User: A binder to this site on L-rhamnose 1-epimerase faces a mixture of oily side chains, charged groups and loop backbone. How does it cover the nonpolar surface without stranding polar groups away from water?

The target is: MRRVAQVIGLRPGKAAEYRELHRAVPGPVLDRLRRSHIANYSIHLLGDRLFSYFEYHGEDLAADLALMADDPATQEWWRLTAPCQRPVDEAGPGAWWASGEQVFLME

The starting nanobody is: EVQLVESGGGLVQPGGSLRLSCAASGFTMEFYLMSWVRQAPGKGLEWVATIDNFGDRIDYVDSVQGRFTISRDNAKKSLYLQMNSLRAEDTAVYYCARGFPMFATDPLDFDKRGQGTLVTVSS

A model of the two together, with the target as the first chain:
């Protein structure tokens, strides 16, 4: 199991829209996440940044992400959420979400 | 089957220009970060440029900044690299590479790469 923590920025004026979108995430989007072995997925908004956390229980994360990227419901969903987001400076070249290093864990 | 096929390489003089193309198939390109990486003779892979899903964020390695332009056409499933003011040190096999927005933490972190196209910059 992998614990993934990430951060991304919000584009100016998009926080309210981002909140509204997430009031009722479509069931097929949630189903695709479950089928890709993603659990305990949360997104926290603070200021102009989004902090995500999820646990991955699969065996091939790249393959499970490819299944998400090819899923029509997830594609429609990302067309709504991605325009609200803006990568932070800490993201490496070509990264959308910036990944955090785990420095502490208490189970 | 996921395929990435590069083209447009060749022999060019210093200061010249080339335009590389990458034809993508077997996946929905719109939802992937796309990169160009290169391998000079006898050296390891070097990241060159990345373009995000929608073309909003673009990053280049410092040595090509201002000379190279990455672009994409998701409807044509194509990725491009316009290379201007070419130098001898740009000589390499250039590869089209696919990555994921949610996972990539390293510019060389990609799950698929093409066979490459050779660019030779020589007098």
């Amino acid at each position: 199991m992998r614990r993934v923590a990430q951060v991304i920025g919000l584009r100016p004026g998009k926080a309210a829209e981002y909140r509204e979108l997430h009031r009722a995430v479509p069931g097929p989007v949630l189903d695709r996440l479950r089928r890709s072995h993603i659990a305990n997925y949360s997104i926290h908004l603070l200021g102009d940044r989004l902090f995500s956390y999820f646990e991955y229980h699969g065996e091939d994360l790249a393959a499970d992400l490819a299944l998400m990227a090819d899923d029509p419901a997830t594609q429609e969903w990302w067309r709504l959420t991605a325009p609200c987001q803006r990568p932070v400076d800490e993201a490496g070249p070509g990264a959308w979400w910036a990944s955090g290093e785990q420095v502490f864990l208490m189970e | 089957e996921v395929q990435l096929v590069e083209s447009g390489g060749g022999l060019v003089q210093p200061g010249g220009s080339l335009r590389l193309s990458c034809a993508a198939s077997g996946f929905t390109m719109e939802f992937y970060l796309m990169s160009w990486v290169r391998q000079a003779p006898g050296k390891g892979l070097e990241w060159v440029a990345t373009i995000d899903n929608f073309g909003d964020r673009i990053d280049y390695v410092d040595s090509v900044q201002g000379r190279f332009t990455i672009s994409r056409d998701n409807a044509k499933k194509s990725l491009y690299l316009q290379m201007n003011s070419l130098r001898a040190e740009d000589t390499a096999v250039y590869y089209c590479a696919r990555g994921f927005p949610m996972f990539a933490t390293d510019p060389l972190d990609f799950d698929k790469r093409g066979q490459g196209t050779l660019v030779t910059v020589s007098s």

Reply: Burying nonpolar surface is generally favorable, while a polar group that loses water needs a new partner. Mutations show where each matters. All structures and outcomes here come from computational prediction, with nothing measured in an assay. Each design is compared with its parent, the best design so far, and numbering runs sequentially along each chain, not by an antibody scheme.

User: What happens to binding with T28N, M29F, F100L and M102Y?

Reply: It is predicted to go down. In the parent, binder Thr28 hydrogen-bonds to target Gln75, and CDR3's Phe100 and Met102 rest on target Ala62 and Trp78, respectively. Binder Met29 has no consistent partner. The variant cannot be placed reliably, so its contacts offer no explanation.

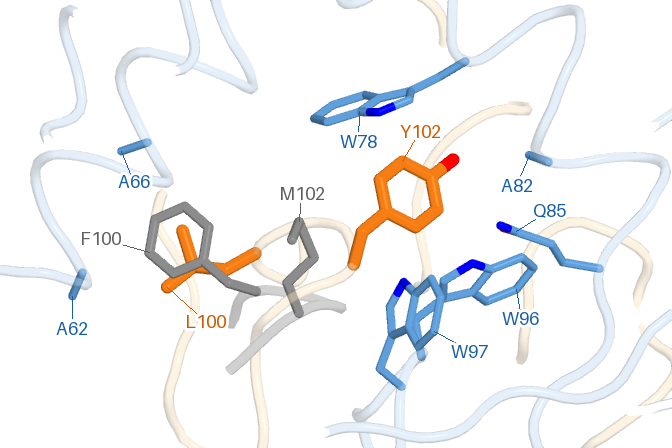
M102Y and F100L near target Ala62 and Trp78, with old side chains gray, new ones orange and target residues blue. Each close-up shows one of several predicted models, with close polar atoms joined by dashes; the text goes by what most predictions agree on, which may be fewer bonds.

User: Does the F31Q variant bind less or more avidly than the parent?

Reply: Less avidly, by prediction. Phe31, in the binder's CDR1, lies against target Gln75, Trp78 and Arg79. The variant's pose is uncertain, but a flexible amide probably covers this helical patch less well than a flat, nonpolar ring.

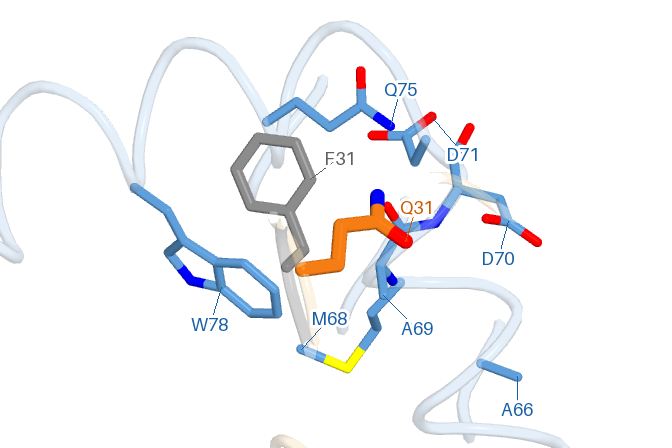
F31Q, with the variant laid onto the parent's pose, near target Ala69, Gln75 and Trp78.

User: Do F31T, F100W, F103D and D111L improve or spoil binding?

Reply: They spoil predicted binding badly. Binder Phe31, Phe100 and Phe103 all meet the target in the parent, the last at target Leu65, while binder Asp111 has no steady contact. No dependable pose emerges. A carboxylate beside leucine could be costly, but its effect cannot be separated from the rest.

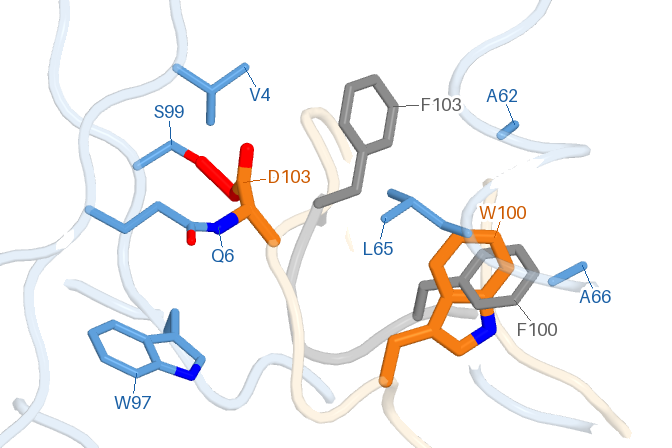
F103D and F100W near target Val4, Ala62 and Leu65.

User: Does G99H do anything to binding at all?

Reply: Yes, it strengthens predicted binding, and this design becomes the parent. Gly99 in CDR3 makes no lasting contact, whereas histidine reaches target Gly94. Glycine leaves the target's backbone accessible, so the added ring plausibly fills empty space against it.

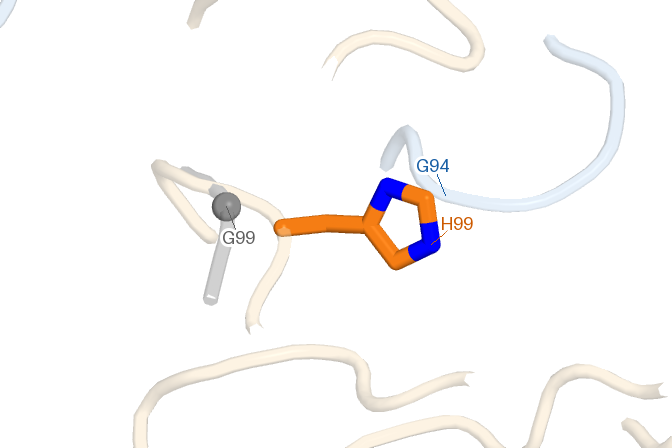
G99H beside target Gly94.

User: Say whether F31R, R57H, F100H and P101Y hurt or help.

Reply: They are predicted to hurt greatly. The binder gives up Phe31 on its helical patch, Phe100 on target Ala62 and Pro101 on target Leu65. Its Arg57 only grazes a target loop in the parent. Lost nonpolar packing is a reasonable guess, though the new arrangement is unresolved.

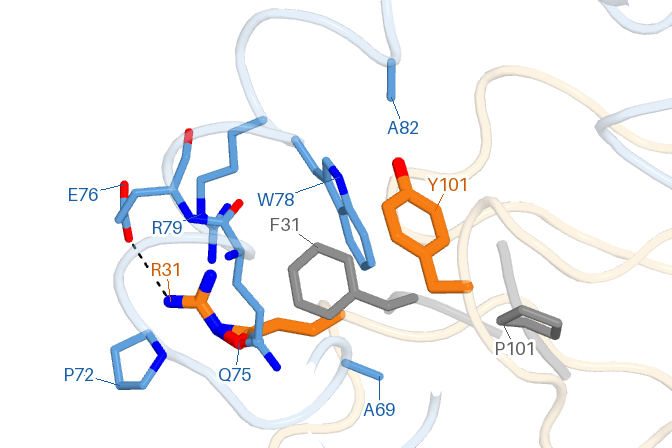
F31R and P101Y near target Gln75, Trp78 and Arg79.

User: What happens with F31K, T50K and A104L?

Reply: Modelled binding drops sharply. In the parent, CDR2's Thr50 sits against target Pro93, and binder Ala104 has no regular partner. The two lysines bring charge to packing positions, where shedding water may be expensive, but there is no trustworthy pose to confirm that.

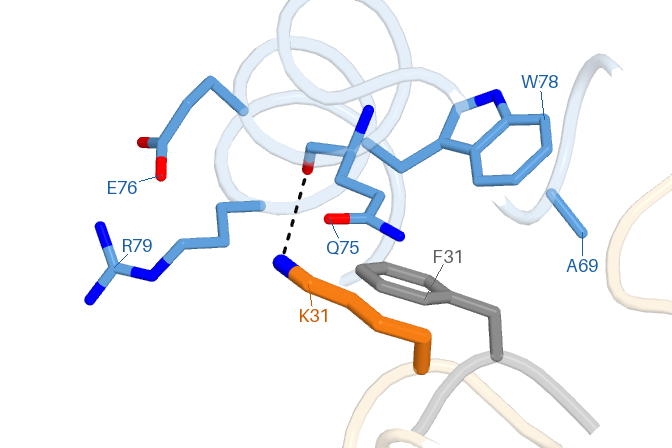
F31K near target Gln75, Trp78 and Arg79.

User: Does the design with L33T, D56Q and F103V bind less or more avidly?

Reply: Less avidly, the prediction says. Binder Leu33 spans target Gly94, Ala95 and Trp96, while threonine reaches only Gly94. Binder Asp56's salt bridge to target Arg11 becomes a hydrogen bond from neutral glutamine. Valine at binder position 103 keeps target Leu65 but loses target Phe54. Any of these losses could contribute.

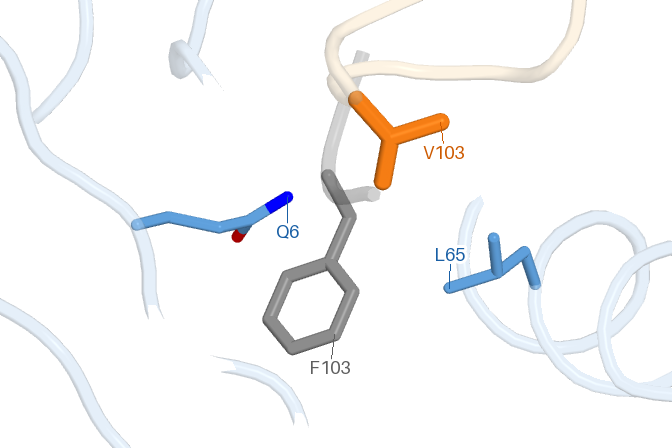
F103V, with the parent laid onto the new pose, near target Gln6 and Leu65.

User: Do Y32L, T50Y and P101I tend to improve or spoil binding?

Reply: They are expected to spoil it severely. Binder Tyr32, Thr50 and Pro101 originally meet target Ala69, Pro93 and Leu65, respectively. Tyrosine might crowd the space threonine occupies, and losing proline might loosen CDR3, but the variant's placement is too uncertain to tell.

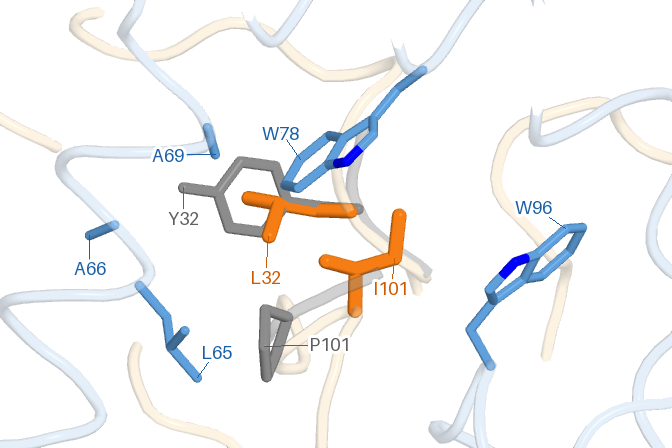
P101I and Y32L, with the variant laid onto the parent's pose, near target Leu65, Ala69 and Trp78.

User: Do N53L, F100N and M102F make any difference?

Reply: Yes, they greatly strengthen predicted binding, and all three carry forward. Where binder Met102 rests on target Trp78, Phe102 nestles among target Leu33, Ile38, Tyr41, Phe54, Leu65 and Met68, its backbone hydrogen-bonding to target Gln6. A rigid, nonpolar ring seems well suited to this oily pocket.

Binder position 100 trades packing on target Ala62 for contact with target Leu65, including a hydrogen bond to its backbone. Binder Leu53 lies against target Trp96, which asparagine only brushes. Elsewhere, binder Pro101 also reaches that tryptophan, and binder Arg57 gains hydrogen bonds to the backbone of target Val88 and Ala91. The gain belongs to the combination.

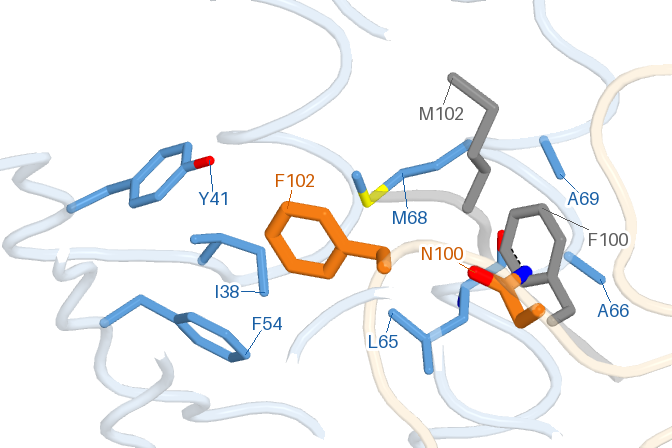
M102F and F100N, with the parent laid onto the new pose, near target Ile38, Tyr41, Phe54, Leu65 and Met68.

User: Say whether E30S, R57N and F102M hurt or help.

Reply: They hurt predicted binding a great deal. Binder Glu30's salt bridge to target Arg79 disappears, as do binder Arg57's bonds to the target backbone. Binder Met102 keeps the bond to target Gln6 but packs only against target Met68 and Trp78. Both polar anchoring and pocket filling appear to suffer.

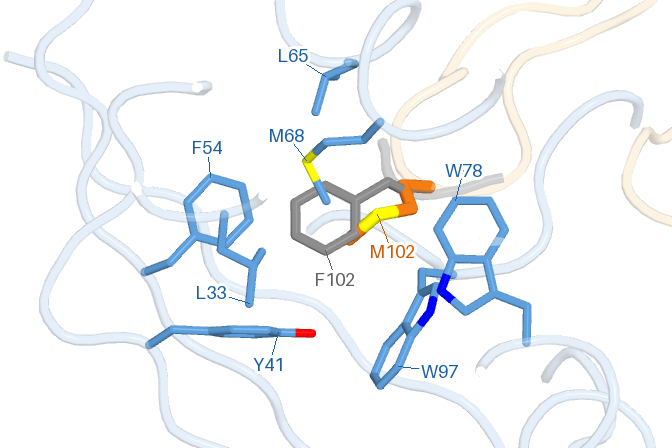
F102M among target Leu33, Tyr41, Phe54, Met68 and Trp78.

User: What happens with F31E, L33Y, R98M and P101M?

Reply: Computed binding falls steeply. In the parent, binder Phe31, Leu33 and Pro101 together cover surface around target Trp78 and Trp96, while binder Arg98 skims target Ala66. That packing is probably disturbed, although no reliable pose shows how.

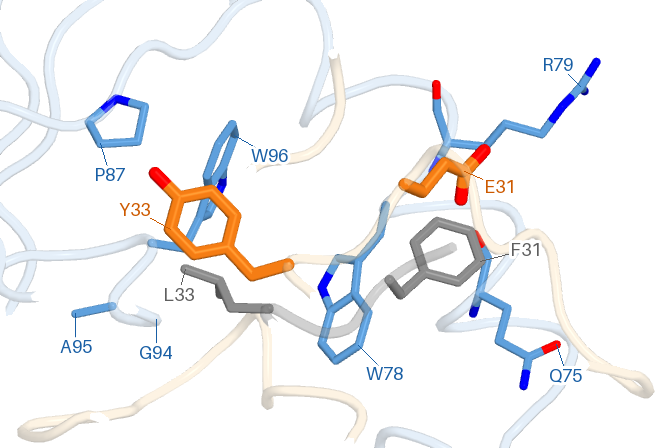
F31E and L33Y near target Trp78, Arg79, Gly94 and Trp96.

User: With H99R, A104S and T105E, is binding less or more avid?

Reply: Far less avid, as modelled. Binder Arg99 keeps histidine's contact with target Gly94 and adds hydrogen bonds to the backbone there and at Pro93. Binder positions 104 and 105 make little contact before or after. However, binder Pro101 leaves target Trp78 and binder Phe102 leaves target Leu33 and Tyr41, both now engaging target Trp97. CDR3 seems to shift, and the new hydrogen bonds may not repay the poorer pocket fit.

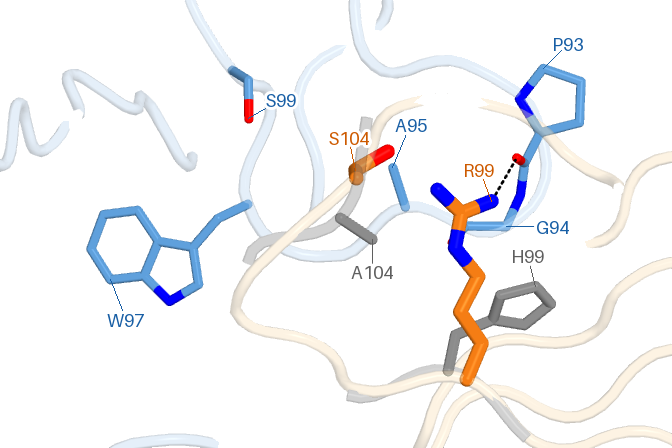
H99R and A104S near target Pro93, Gly94, Ala95 and Trp97.

User: Do L33T, D59Y and F102L improve or spoil things?

Reply: They spoil predicted binding heavily. Binder Leu102 retains the backbone bond to target Gln6 but packs only against target Leu65, suggesting an underfilled pocket. Binder Thr33 again reaches just target Gly94, and binder Tyr59 meets target Pro93 as aspartate does. The binder's Arg57 and Asn100 also lose their bonds to the target backbone, and Arg57 ends up near the like charge of target Arg86.

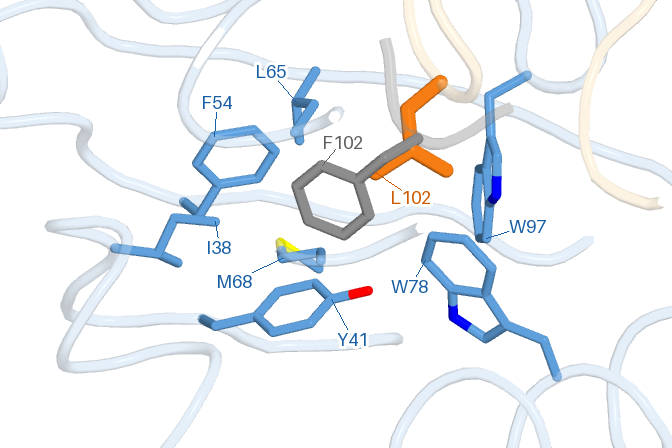
F102L among target Ile38, Tyr41, Phe54 and Leu65.

User: Do T50I, D52R, F54V and F102W do anything?

Reply: Yes, they greatly weaken modelled binding. Binder Trp102 contacts target Tyr41, Leu65, Met68 and Trp78 but misses target Leu33, Ile38 and Phe54, so the larger ring may not seat as well. Binder Val54 gives up phenylalanine's packing against target Ala82, Pro83 and Trp96. Binder Ile50 still meets target Pro93, while binder Arg52 trades target Trp96 for Pro87 and bonds to the backbone of Gly92 and Ala95. The binder's Leu33, Arg57 and His99 lose contacts too, so no single cause stands out.

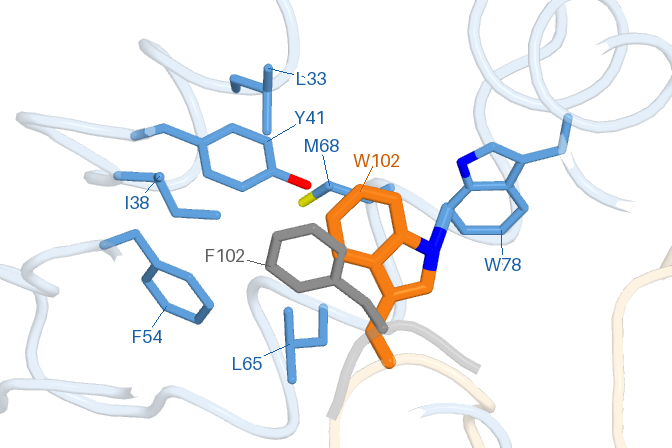
F102W among target Tyr41, Leu65, Met68 and Trp78.

User: Say whether T28N, D56E, F103Y and A104S hurt or help.

Reply: They help predicted binding, and this design becomes the parent. Binder Ser104 hydrogen-bonds to the backbone of target Gly94, which alanine merely grazes. Binder Tyr103 loses target Arg2 but stays against Val4, Leu61 and Leu65, and binder Glu56 preserves the salt bridge to target Arg11. Binder Asn28 rests on target Gln75 without threonine's hydrogen bond, while binder Tyr32 gains one to target Asp70. Adding polar partners while keeping most packing may explain the gain, though no mutation is isolated.

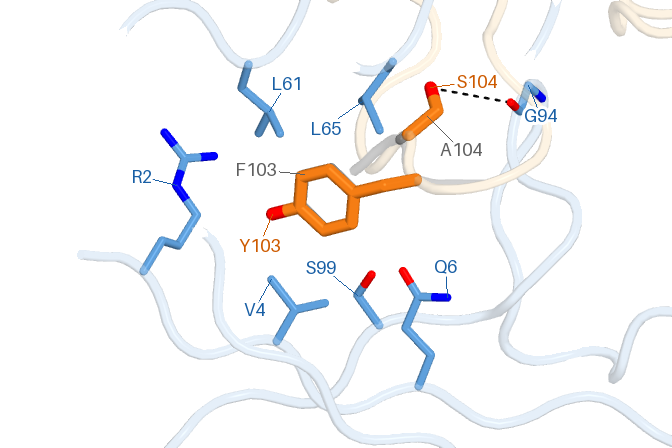
F103Y and A104S near target Val4, Leu61, Leu65 and Gly94.

User: What happens with F31R alone?

Reply: Binding is predicted to go down. Binder Arg31 hydrogen-bonds to the backbone of target Gln75, but loses phenylalanine's contact with target Trp78 and puts positive charge beside target Arg79. Binder Glu30's salt bridge and Ser104's hydrogen bond vanish, although binder Arg98 gains a salt bridge to target Asp70. Lost ring packing would fit the glutamine result too, with repulsion a possible extra cost here.

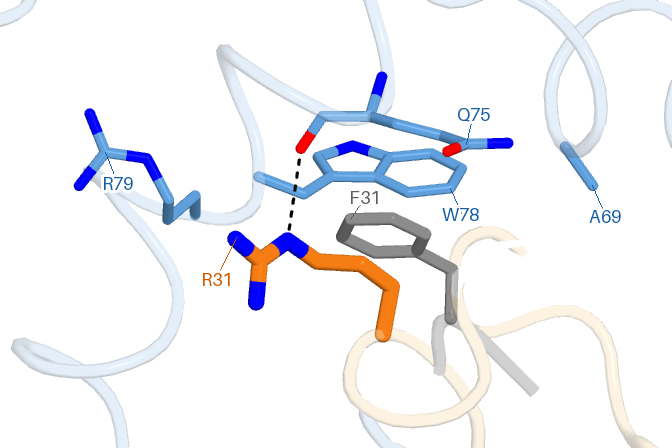
F31R beside target Gln75, Trp78 and Arg79.

User: Does the L33S variant bind less or more avidly than the parent?

Reply: Less avidly, by prediction. Serine at this CDR1 position keeps target Gly94 but loses Ala95 and Trp96, just as threonine does. Binder Ser104 picks up target Ala95, yet binder Asn28, Asp52 and Phe102 lose target Gln75, Trp96 and Leu33, respectively. Leucine's nonpolar reach probably both covers the loop and steadies the wider interface.

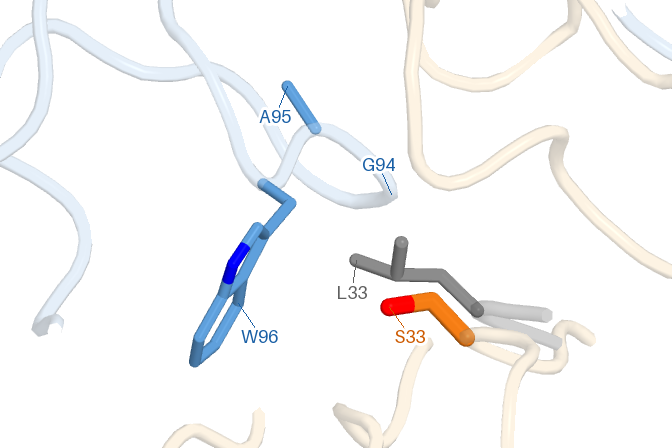
L33S beside target Gly94, Ala95 and Trp96.

User: Which design is best overall?

Reply: The one carrying T28N, N53L, D56E, G99H, F100N, M102F, F103Y and A104S. It is predicted to bind far better than the start, with a confidently modelled interface.

Its sequence is: EVQLVESGGGLVQPGGSLRLSCAASGFNMEFYLMSWVRQAPGKGLEWVATIDLFGERIDYVDSVQGRFTISRDNAKKSLYLQMNSLRAEDTAVYYCARHNPFYSTDPLDFDKRGQGTLVTVSS

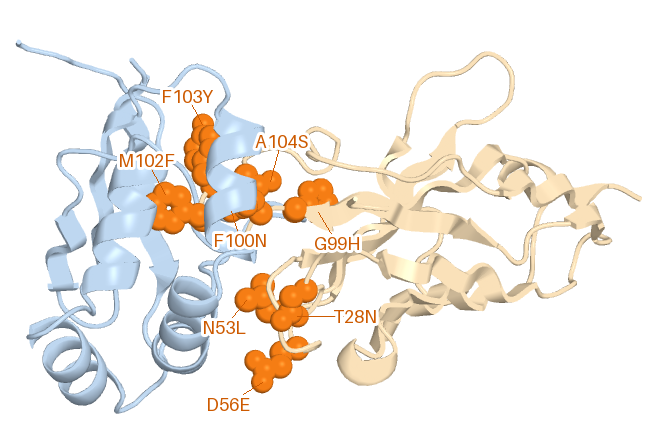
The whole final complex, with the target pale blue, the binder pale orange and side chains that differ from the start as orange spheres.

User: What does this target want from a binder?

Reply: The predictions favor well-fitted nonpolar packing surrounded by polar partners. Single mutations give the clearest support: binder Phe31 against the target's Trp78 helix, Leu33 along its Gly94 to Trp96 loop, and His99 on its Gly94. Phenylalanine at binder position 102 fills the oily pocket more fully than methionine, leucine or tryptophan, though those comparisons include other mutations.

The favored design also sets binder Leu53 and Phe54 against target Trp96, and an aromatic ring at binder position 103 against target Leu65. Acidic side chains at binder positions 30 and 56 pair with target Arg79 and Arg11, while binder Arg57, Asn100 and Ser104 hydrogen-bond to the target backbone.

The predictions disfavor polar or charged replacements at binder position 31, short polar side chains at 33, and combinations that gain hydrogen bonds at the expense of the pocket fit at 102.